# Side-chain replacements in a minibinder against a DUF222 protein

The target was a DUF222 domain-containing protein from Intrasporangiaceae, or possibly one domain of it.

Target sequence: MTNASELLDRAAGHLHAAAHQVEKLGDLRDSLSLRAFAGQIRLNAAGLSGDPQPTDNQQVDWSIPEQLQAALDTLDEIPPLEGPPDLPMWAWHVADLVRSAKDIEAR

Starting binder, 76 residues: SEDLKKLLKLFRKFNDAAEDGDEDELEDIYDAAKDLLKEAKGPDPRYYKLAKEAYDTISKVLQDNDSLDDLFRRRR

Modelled complex:
Amino acid sequence: MTNASELLDRAAGHLHAAAHQVEKLGDLRDSLSLRAFAGQIRLNAAGLSGDPQPTDNQQVDWSIPEQLQAALDTLDEIPPLEGPPDLPMWAWHVADLVRSAKDIEAR
Amino acid sequence: SEDLKKLLKLFRKFNDAAEDGDEDELEDIYDAAKDLLKEAKGPDPRYYKLAKEAYDTISKVLQDNDSLDDLFRRRR
């Protein structure tokens, strides 16, 4: 029942949730780099889905890396021939976001 | 999509400059994002939307940072 478009929207929803968490942390710490990181996440979300806004996120207990990993896992559910031709590029960038978030968390 | 790769690369440079606190580079990247948005008014409406999102995001991040807010005032 779930098609590639729905999976892209769901992954974008996870990215928006992560960006919200990062932006709140950036605002709390007055951190330019965290605000920029949140923007990077939002840009990747916009690249995955033409839908203007994912609605909500029920995963309030997830860390930032777990939210981003959920987005990557969702993209990995998309059969390669059913996804957009640039899906591998987007997945690569989301994987990079997961690594960046883990580096930030480890600091 | 070569245009999309260029946009993502620009935003990567933005994140690096933000991490380094390189104000001159941030100003250059802001100007480059504006230029990309002007170029994006071509035939690809999806690229235009992404270029606008990138420009708006960069603008908001720079305006929200107190130490960099002065870059956008006329006293610079």

The site was mostly helical, running along the target's Leu32 to Gly47 and across to Asp86, Met89, Trp90, His93 and Asp96. The binder faced it mainly with helices 1 and 3.

Structures and outcomes were computed rather than measured, with each change's effect inferred from how a predictive model rated the interface. Every round altered the incumbent, the best binder up to that point.

## Round 1: leucine 62 to phenylalanine, aspartate 64 to asparagine

In binder helix 3, Leu62 had no consistent target contact, while Asp64 lay against the target's Arg35. The pair was predicted to weaken binding and was dropped. Neither new residue held a contact. Losing a negative charge beside arginine may have mattered, but this round could not separate the replacements.

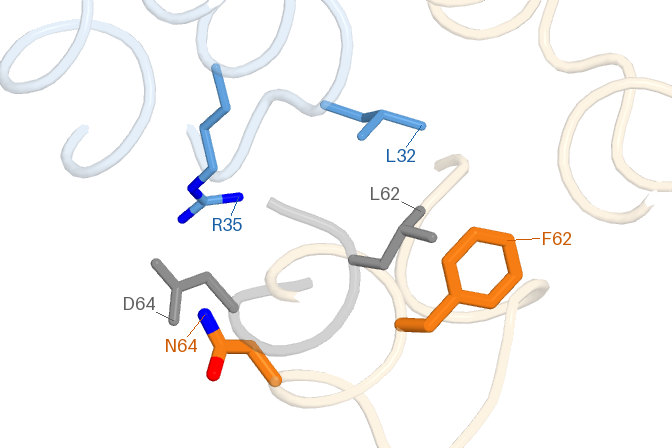
Leucine 62 to phenylalanine and aspartate 64 to asparagine, with old side chains gray, new ones orange, and target Leu32 and Arg35 blue. Only one of the repeated predictions is pictured each time, with dashes for its possible hydrogen bonds; only those that persist from model to model count as bonds in the text.

## Round 2: leucine 4 to alanine, glutamate 19 to lysine

Leu4, early in binder helix 1, rested on the target's Met89 and Trp90, and Glu19 grazed its Ser33. The replacements were predicted to be harmless but offered no gain, so the incumbent stayed. Ala4 only brushed its partners, and Lys19 still grazed Ser33. Neither position seemed to bear much load.

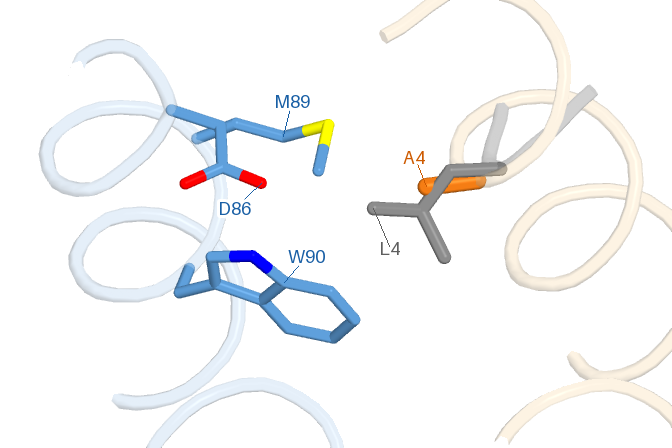
Leucine 4 to alanine, with target Asp86, Met89 and Trp90.

## Round 3: phenylalanine 14 to lysine

Phe14, in binder helix 1, covered the target's Ala36. The variant was a far poorer predicted binder and was discarded. The model could no longer place it reliably on the target. Alanine offers only a methyl group, so a charged side chain there probably lost nonpolar contact without finding a partner.

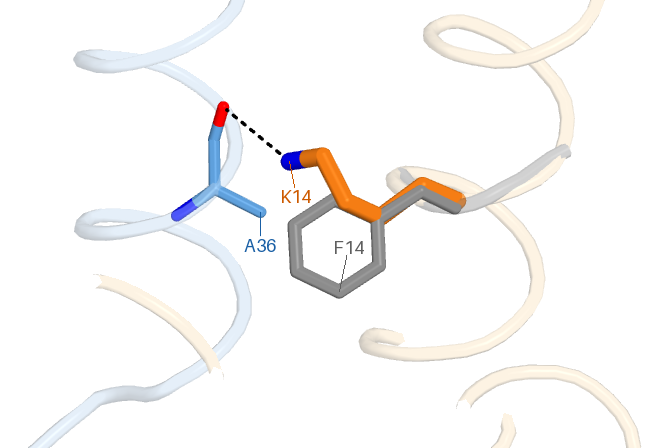
Phenylalanine 14 to lysine, with target Ala36.

## Round 4: leucine 62 to phenylalanine

Binder Leu62, which made no lasting target contact, was now replaced alone. The variant underperformed in silico and was set aside. Phe62 also stayed off the target, yet binder Leu50, Ala54 and Val61 lost contact with target Gly47, Leu43 and Arg35, respectively. The larger ring may have shifted helix 3, which could also account for round 1.

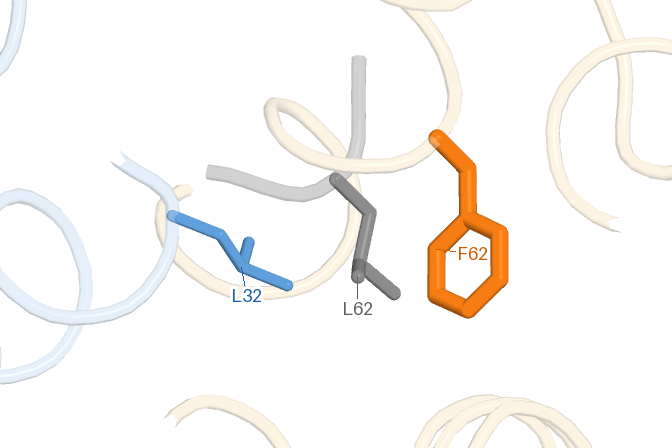
Leucine 62 to phenylalanine, with target Leu32.

## Round 5: arginine 12 to lysine

Arg12, in binder helix 1, formed a salt bridge with the target's Asp96. Lysine came out level in the prediction and was not adopted. It kept the bridge, suggesting that either positively charged side chain could serve.

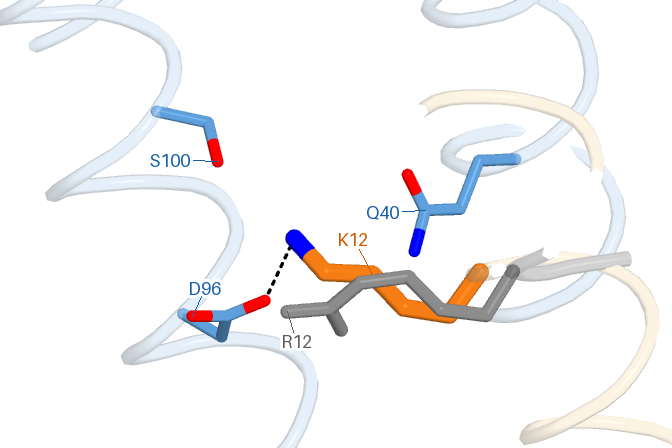
Arginine 12 to lysine, with target Gln40, Asp96 and Ser100.

## Round 6: alanine 18 to leucine, arginine 46 to serine

Binder Ala18 touched the target's Leu32. Arg46, in helix 3, hydrogen-bonded to the target's Gly47 backbone and paired with its Asp86. The combination was predicted to be harmful and was rejected.

Leu18 still met Leu32, but Ser46 made neither link, probably being too short and lacking the charge. Helix 1 contacts also shifted: binder Phe11 gained target Ala36, while Leu8 and Asn15 lost some of theirs. Either replacement could have contributed.

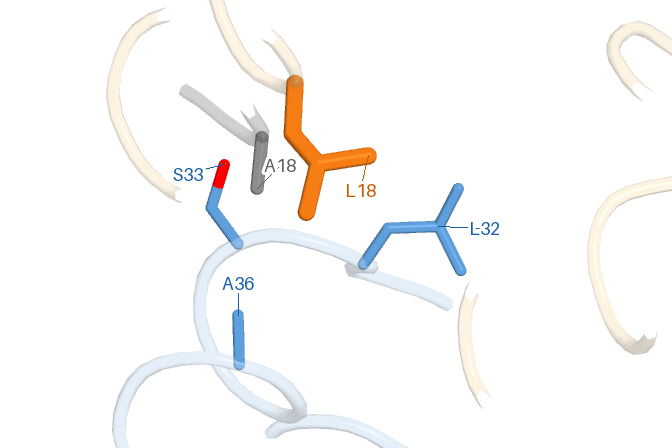
Alanine 18 to leucine, with target Leu32, Ser33 and Ala36.

## Round 7: phenylalanine 14 to glutamine, leucine 50 to phenylalanine

Binder Phe14 lay over target Ala36, and Leu50, in helix 3, nestled against target Leu43, Ala46 and Gly47. This variant came out far behind in the prediction and was dropped. No dependable binding arrangement emerged. A polar residue at 14 echoed round 3, though a bulky ring at 50 might also have crowded the target helix.

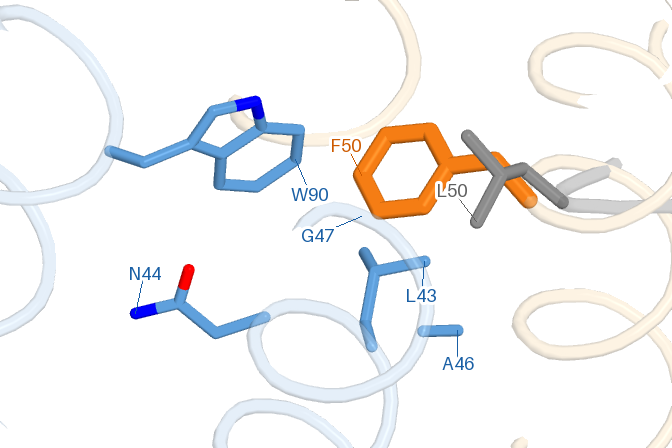
Leucine 50 to phenylalanine, with target Leu43, Asn44, Ala46, Gly47 and Trp90.

## Round 8: leucine 8 to isoleucine

Leu8, in binder helix 1, sat among the target's Leu43, Met89, Trp90 and His93. Predicted binding was essentially unchanged, and leucine stayed. Ile8 kept all but Leu43, which binder Ala54 also stopped touching. The patch apparently accepted a differently branched hydrophobic residue of equal size.

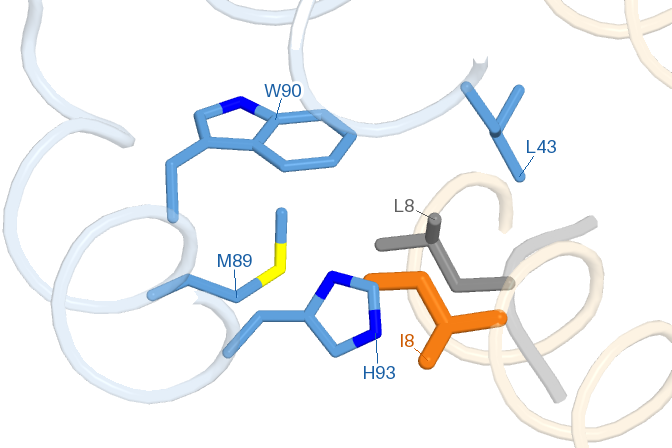
Leucine 8 to isoleucine, with target Leu43, Met89, Trp90 and His93.

## Round 9: phenylalanine 11 to leucine, alanine 54 to isoleucine

Binder Phe11 spanned the target's Gly39, Gln40 and Leu43, and Ala54 met the same Leu43 from helix 3. The pair gave a poorer predicted binder and was not kept.

Both new residues touched Leu43, but Leu11 no longer reached Gly39. Binder Leu4 gained target Asp86, while Asn15 lost its hydrogen bond to target Gln40 and Leu50 left target Gly47. A flat ring may suit the surface exposed by glycine, or isoleucine may have wedged the helices apart.

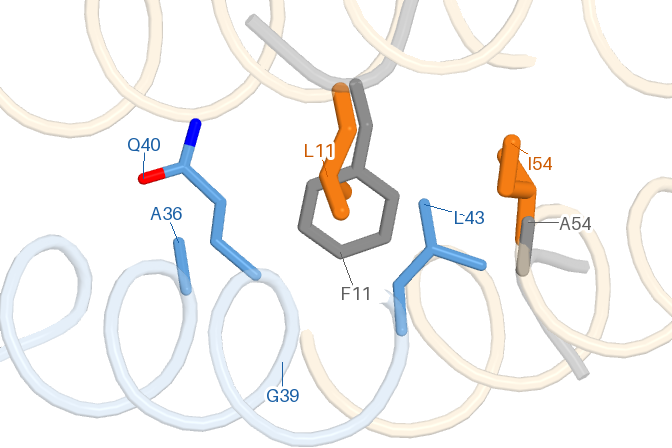
Phenylalanine 11 to leucine and alanine 54 to isoleucine, with target Ala36, Gly39, Gln40 and Leu43.

## Round 10: valine 61 to phenylalanine

Val61, late in binder helix 3, contacted the target's Leu32 and Arg35. The replacement was predicted to weaken binding, so valine remained. Phe61 added target Ala36, and binder Leu4 and Glu19 gained contacts, but Leu8 lost target Leu43 and Asp64 lost Arg35. The ring probably needed enough room to disturb the fit elsewhere.

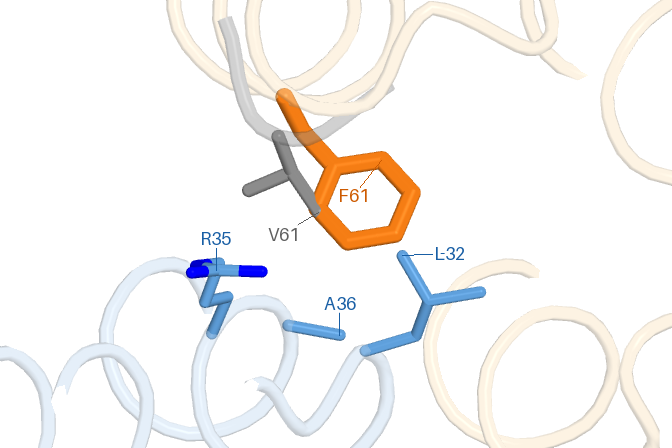
Valine 61 to phenylalanine, with target Leu32, Arg35 and Ala36.

## Round 11: glutamate 25 to aspartate

Glu25, in binder helix 2, had no regular target partner. Shortening it was predicted to be neutral, and the incumbent stood. Asp25 likewise stayed off the interface. Binder Leu8 and Asp64 lost the same contacts as in round 10, so those losses alone probably did not explain that earlier result.

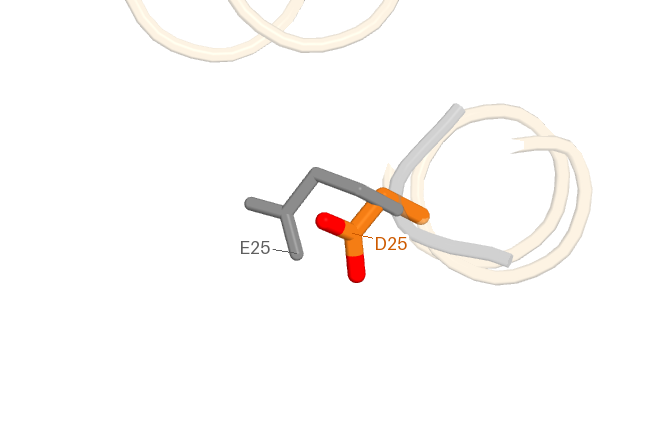
Glutamate 25 to aspartate, with no target residue near enough to draw.

## Round 12: valine 61 to tryptophan, aspartate 64 to serine

Binder Val61 touched target Leu32 and Arg35, and Asp64 leaned on that same arginine. The variant underperformed badly in silico and was discarded. Its position on the target became uncertain. Crowding by tryptophan would fit the milder setback with phenylalanine, although serine's share was unknown.

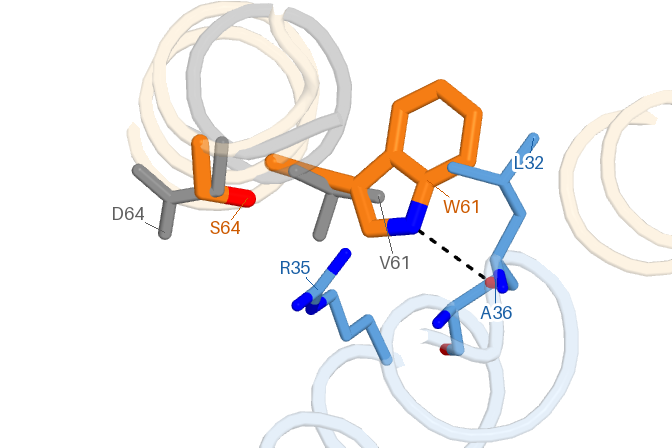
Valine 61 to tryptophan and aspartate 64 to serine, with target Leu32, Arg35 and Ala36.

## Round 13: arginine 46 to isoleucine, lysine 60 to isoleucine

Binder Arg46 linked to the target's Asp86 and Gly47 backbone, while Lys60 formed a salt bridge with its Glu23. The pair came out behind in the prediction and was rejected. Neither isoleucine maintained a target contact. Together with round 6, this suggested that Arg46's polar links mattered, though it was never replaced alone.

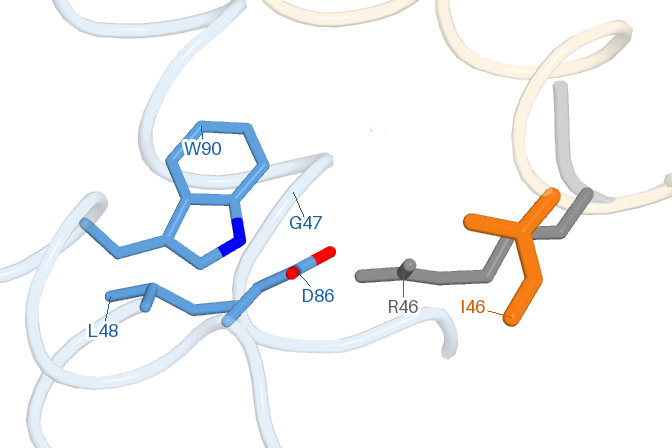
Arginine 46 to isoleucine, with target Gly47, Leu48, Asp86 and Trp90.

## Round 14: glutamate 53 to leucine

Glu53, in binder helix 3, lay against the target's Leu43. This replacement was predicted to strengthen binding greatly, and the variant became the incumbent.

Leu53 touched the same residue, probably giving it a better-matched hydrophobic neighbor and avoiding the cost of shielding a carboxylate from water. Binder Arg12 gained contact with target Trp92. The bridge from binder Lys60 to target Glu23 disappeared, suggesting it was dispensable.

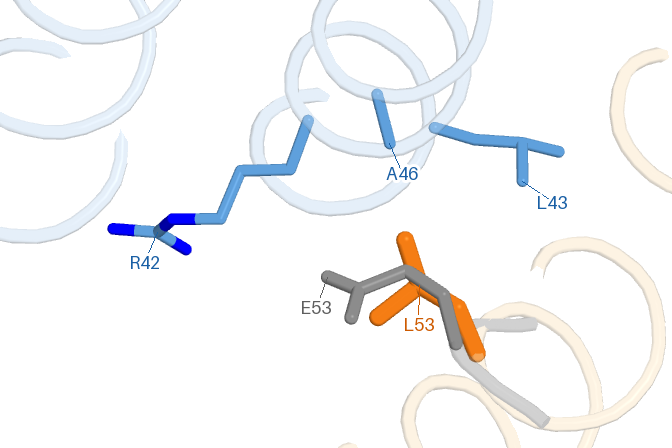
Glutamate 53 to leucine, with target Arg42, Leu43 and Ala46.

## Round 15: arginine 12 to lysine, asparagine 15 to threonine

In the Leu53 incumbent, Arg12 touched target Trp92 and paired with Asp96. Binder Asn15 contacted target Ala36 and Gln40, hydrogen-bonding to Gln40 and the Phe37 backbone. The double replacement outperformed the incumbent in silico, and both changes were carried forward.

Lys12 kept the salt bridge but left Trp92 and approached the like-charged target Arg99. Thr15 retained the Gln40 hydrogen bond and settled against Phe37, giving up the backbone bond and Ala36. Threonine offers both a hydroxyl and a methyl group, which may suit this mixed surface. Lysine's neutrality in round 5 pointed toward threonine as the source of the gain, but threonine was never tested alone.

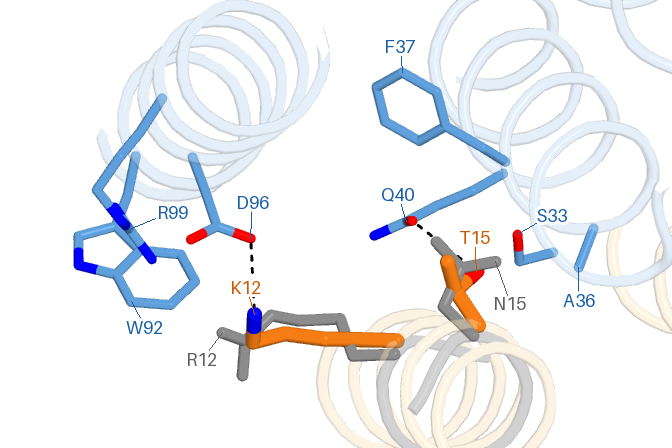
Asparagine 15 to threonine and arginine 12 to lysine, with target residues including Phe37, Gln40, Trp92, Asp96 and Arg99.

## Round 16: glutamate 19 to aspartate, aspartate 64 to histidine

Binder Glu19 now formed a salt bridge with target Arg107, and Asp64 only skimmed target Arg35. The pair made no clear difference in the prediction and was not retained. Asp19 preserved the bridge and touched target Ser33, His64 lay against Arg35, and binder Leu68 lost target Leu32. An acid at 64 therefore seemed unnecessary.

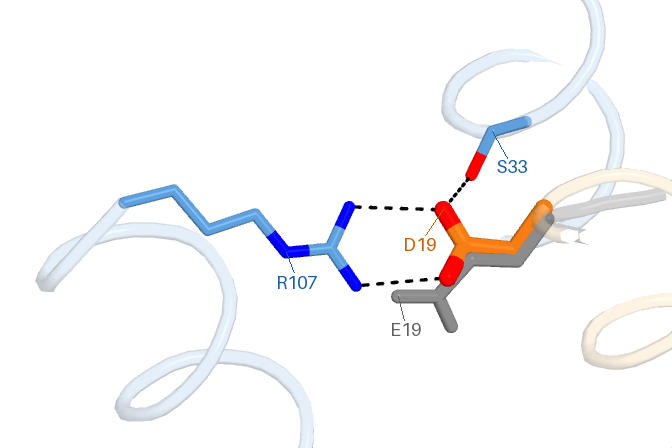
Glutamate 19 to aspartate, with target Ser33 and Arg107.

## The final design

The best design came from round 15 and combined glutamate 53 to leucine, arginine 12 to lysine and asparagine 15 to threonine. It was a far better predicted binder than the start, with a confidently modelled interface.

Final binder: SEDLKKLLKLFKKFTDAAEDGDEDELEDIYDAAKDLLKEAKGPDPRYYKLAKLAYDTISKVLQDNDSLDDLFRRRR

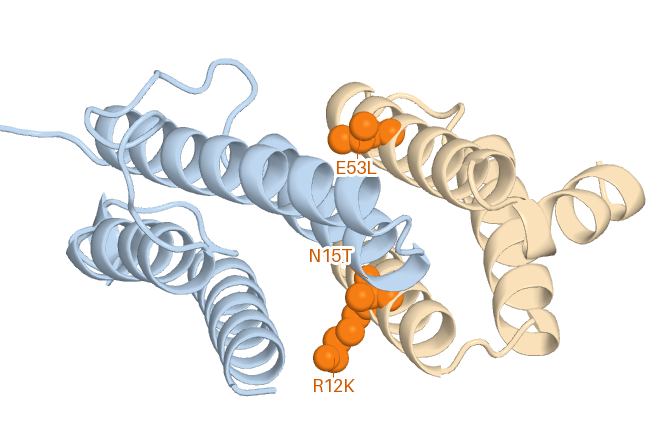
The final complex, with the target pale blue, the binder pale orange and side chains that differ from the start as orange spheres.

## What this target wants from a binder

The predictions favored a nonpolar surround for the target's Leu43, supplied by binder Leu8, Phe11, Leu50, Ala54 and especially Leu53. They also favored Phe14 over target Ala36 and compact Val61 beside target Arg35. Binder position 8 accepted leucine or isoleucine against target Met89, Trp90 and His93.

Among polar contacts, the preferred designs kept binder Arg46 reaching target Asp86 and Gly47, arginine or lysine at 12 facing target Asp96, and a hydrogen bond from position 15 to target Gln40, with threonine in the best design. Binder positions 4, 19, 25 and 64 appeared more tolerant.

The predictions argued against glutamate at 53, polar or charged residues at 14, and aromatic bulk at 61 or 62. Removing Arg46, shrinking Phe11 or enlarging residues 18, 50 or 54 also looked risky, although that evidence came only from paired replacements.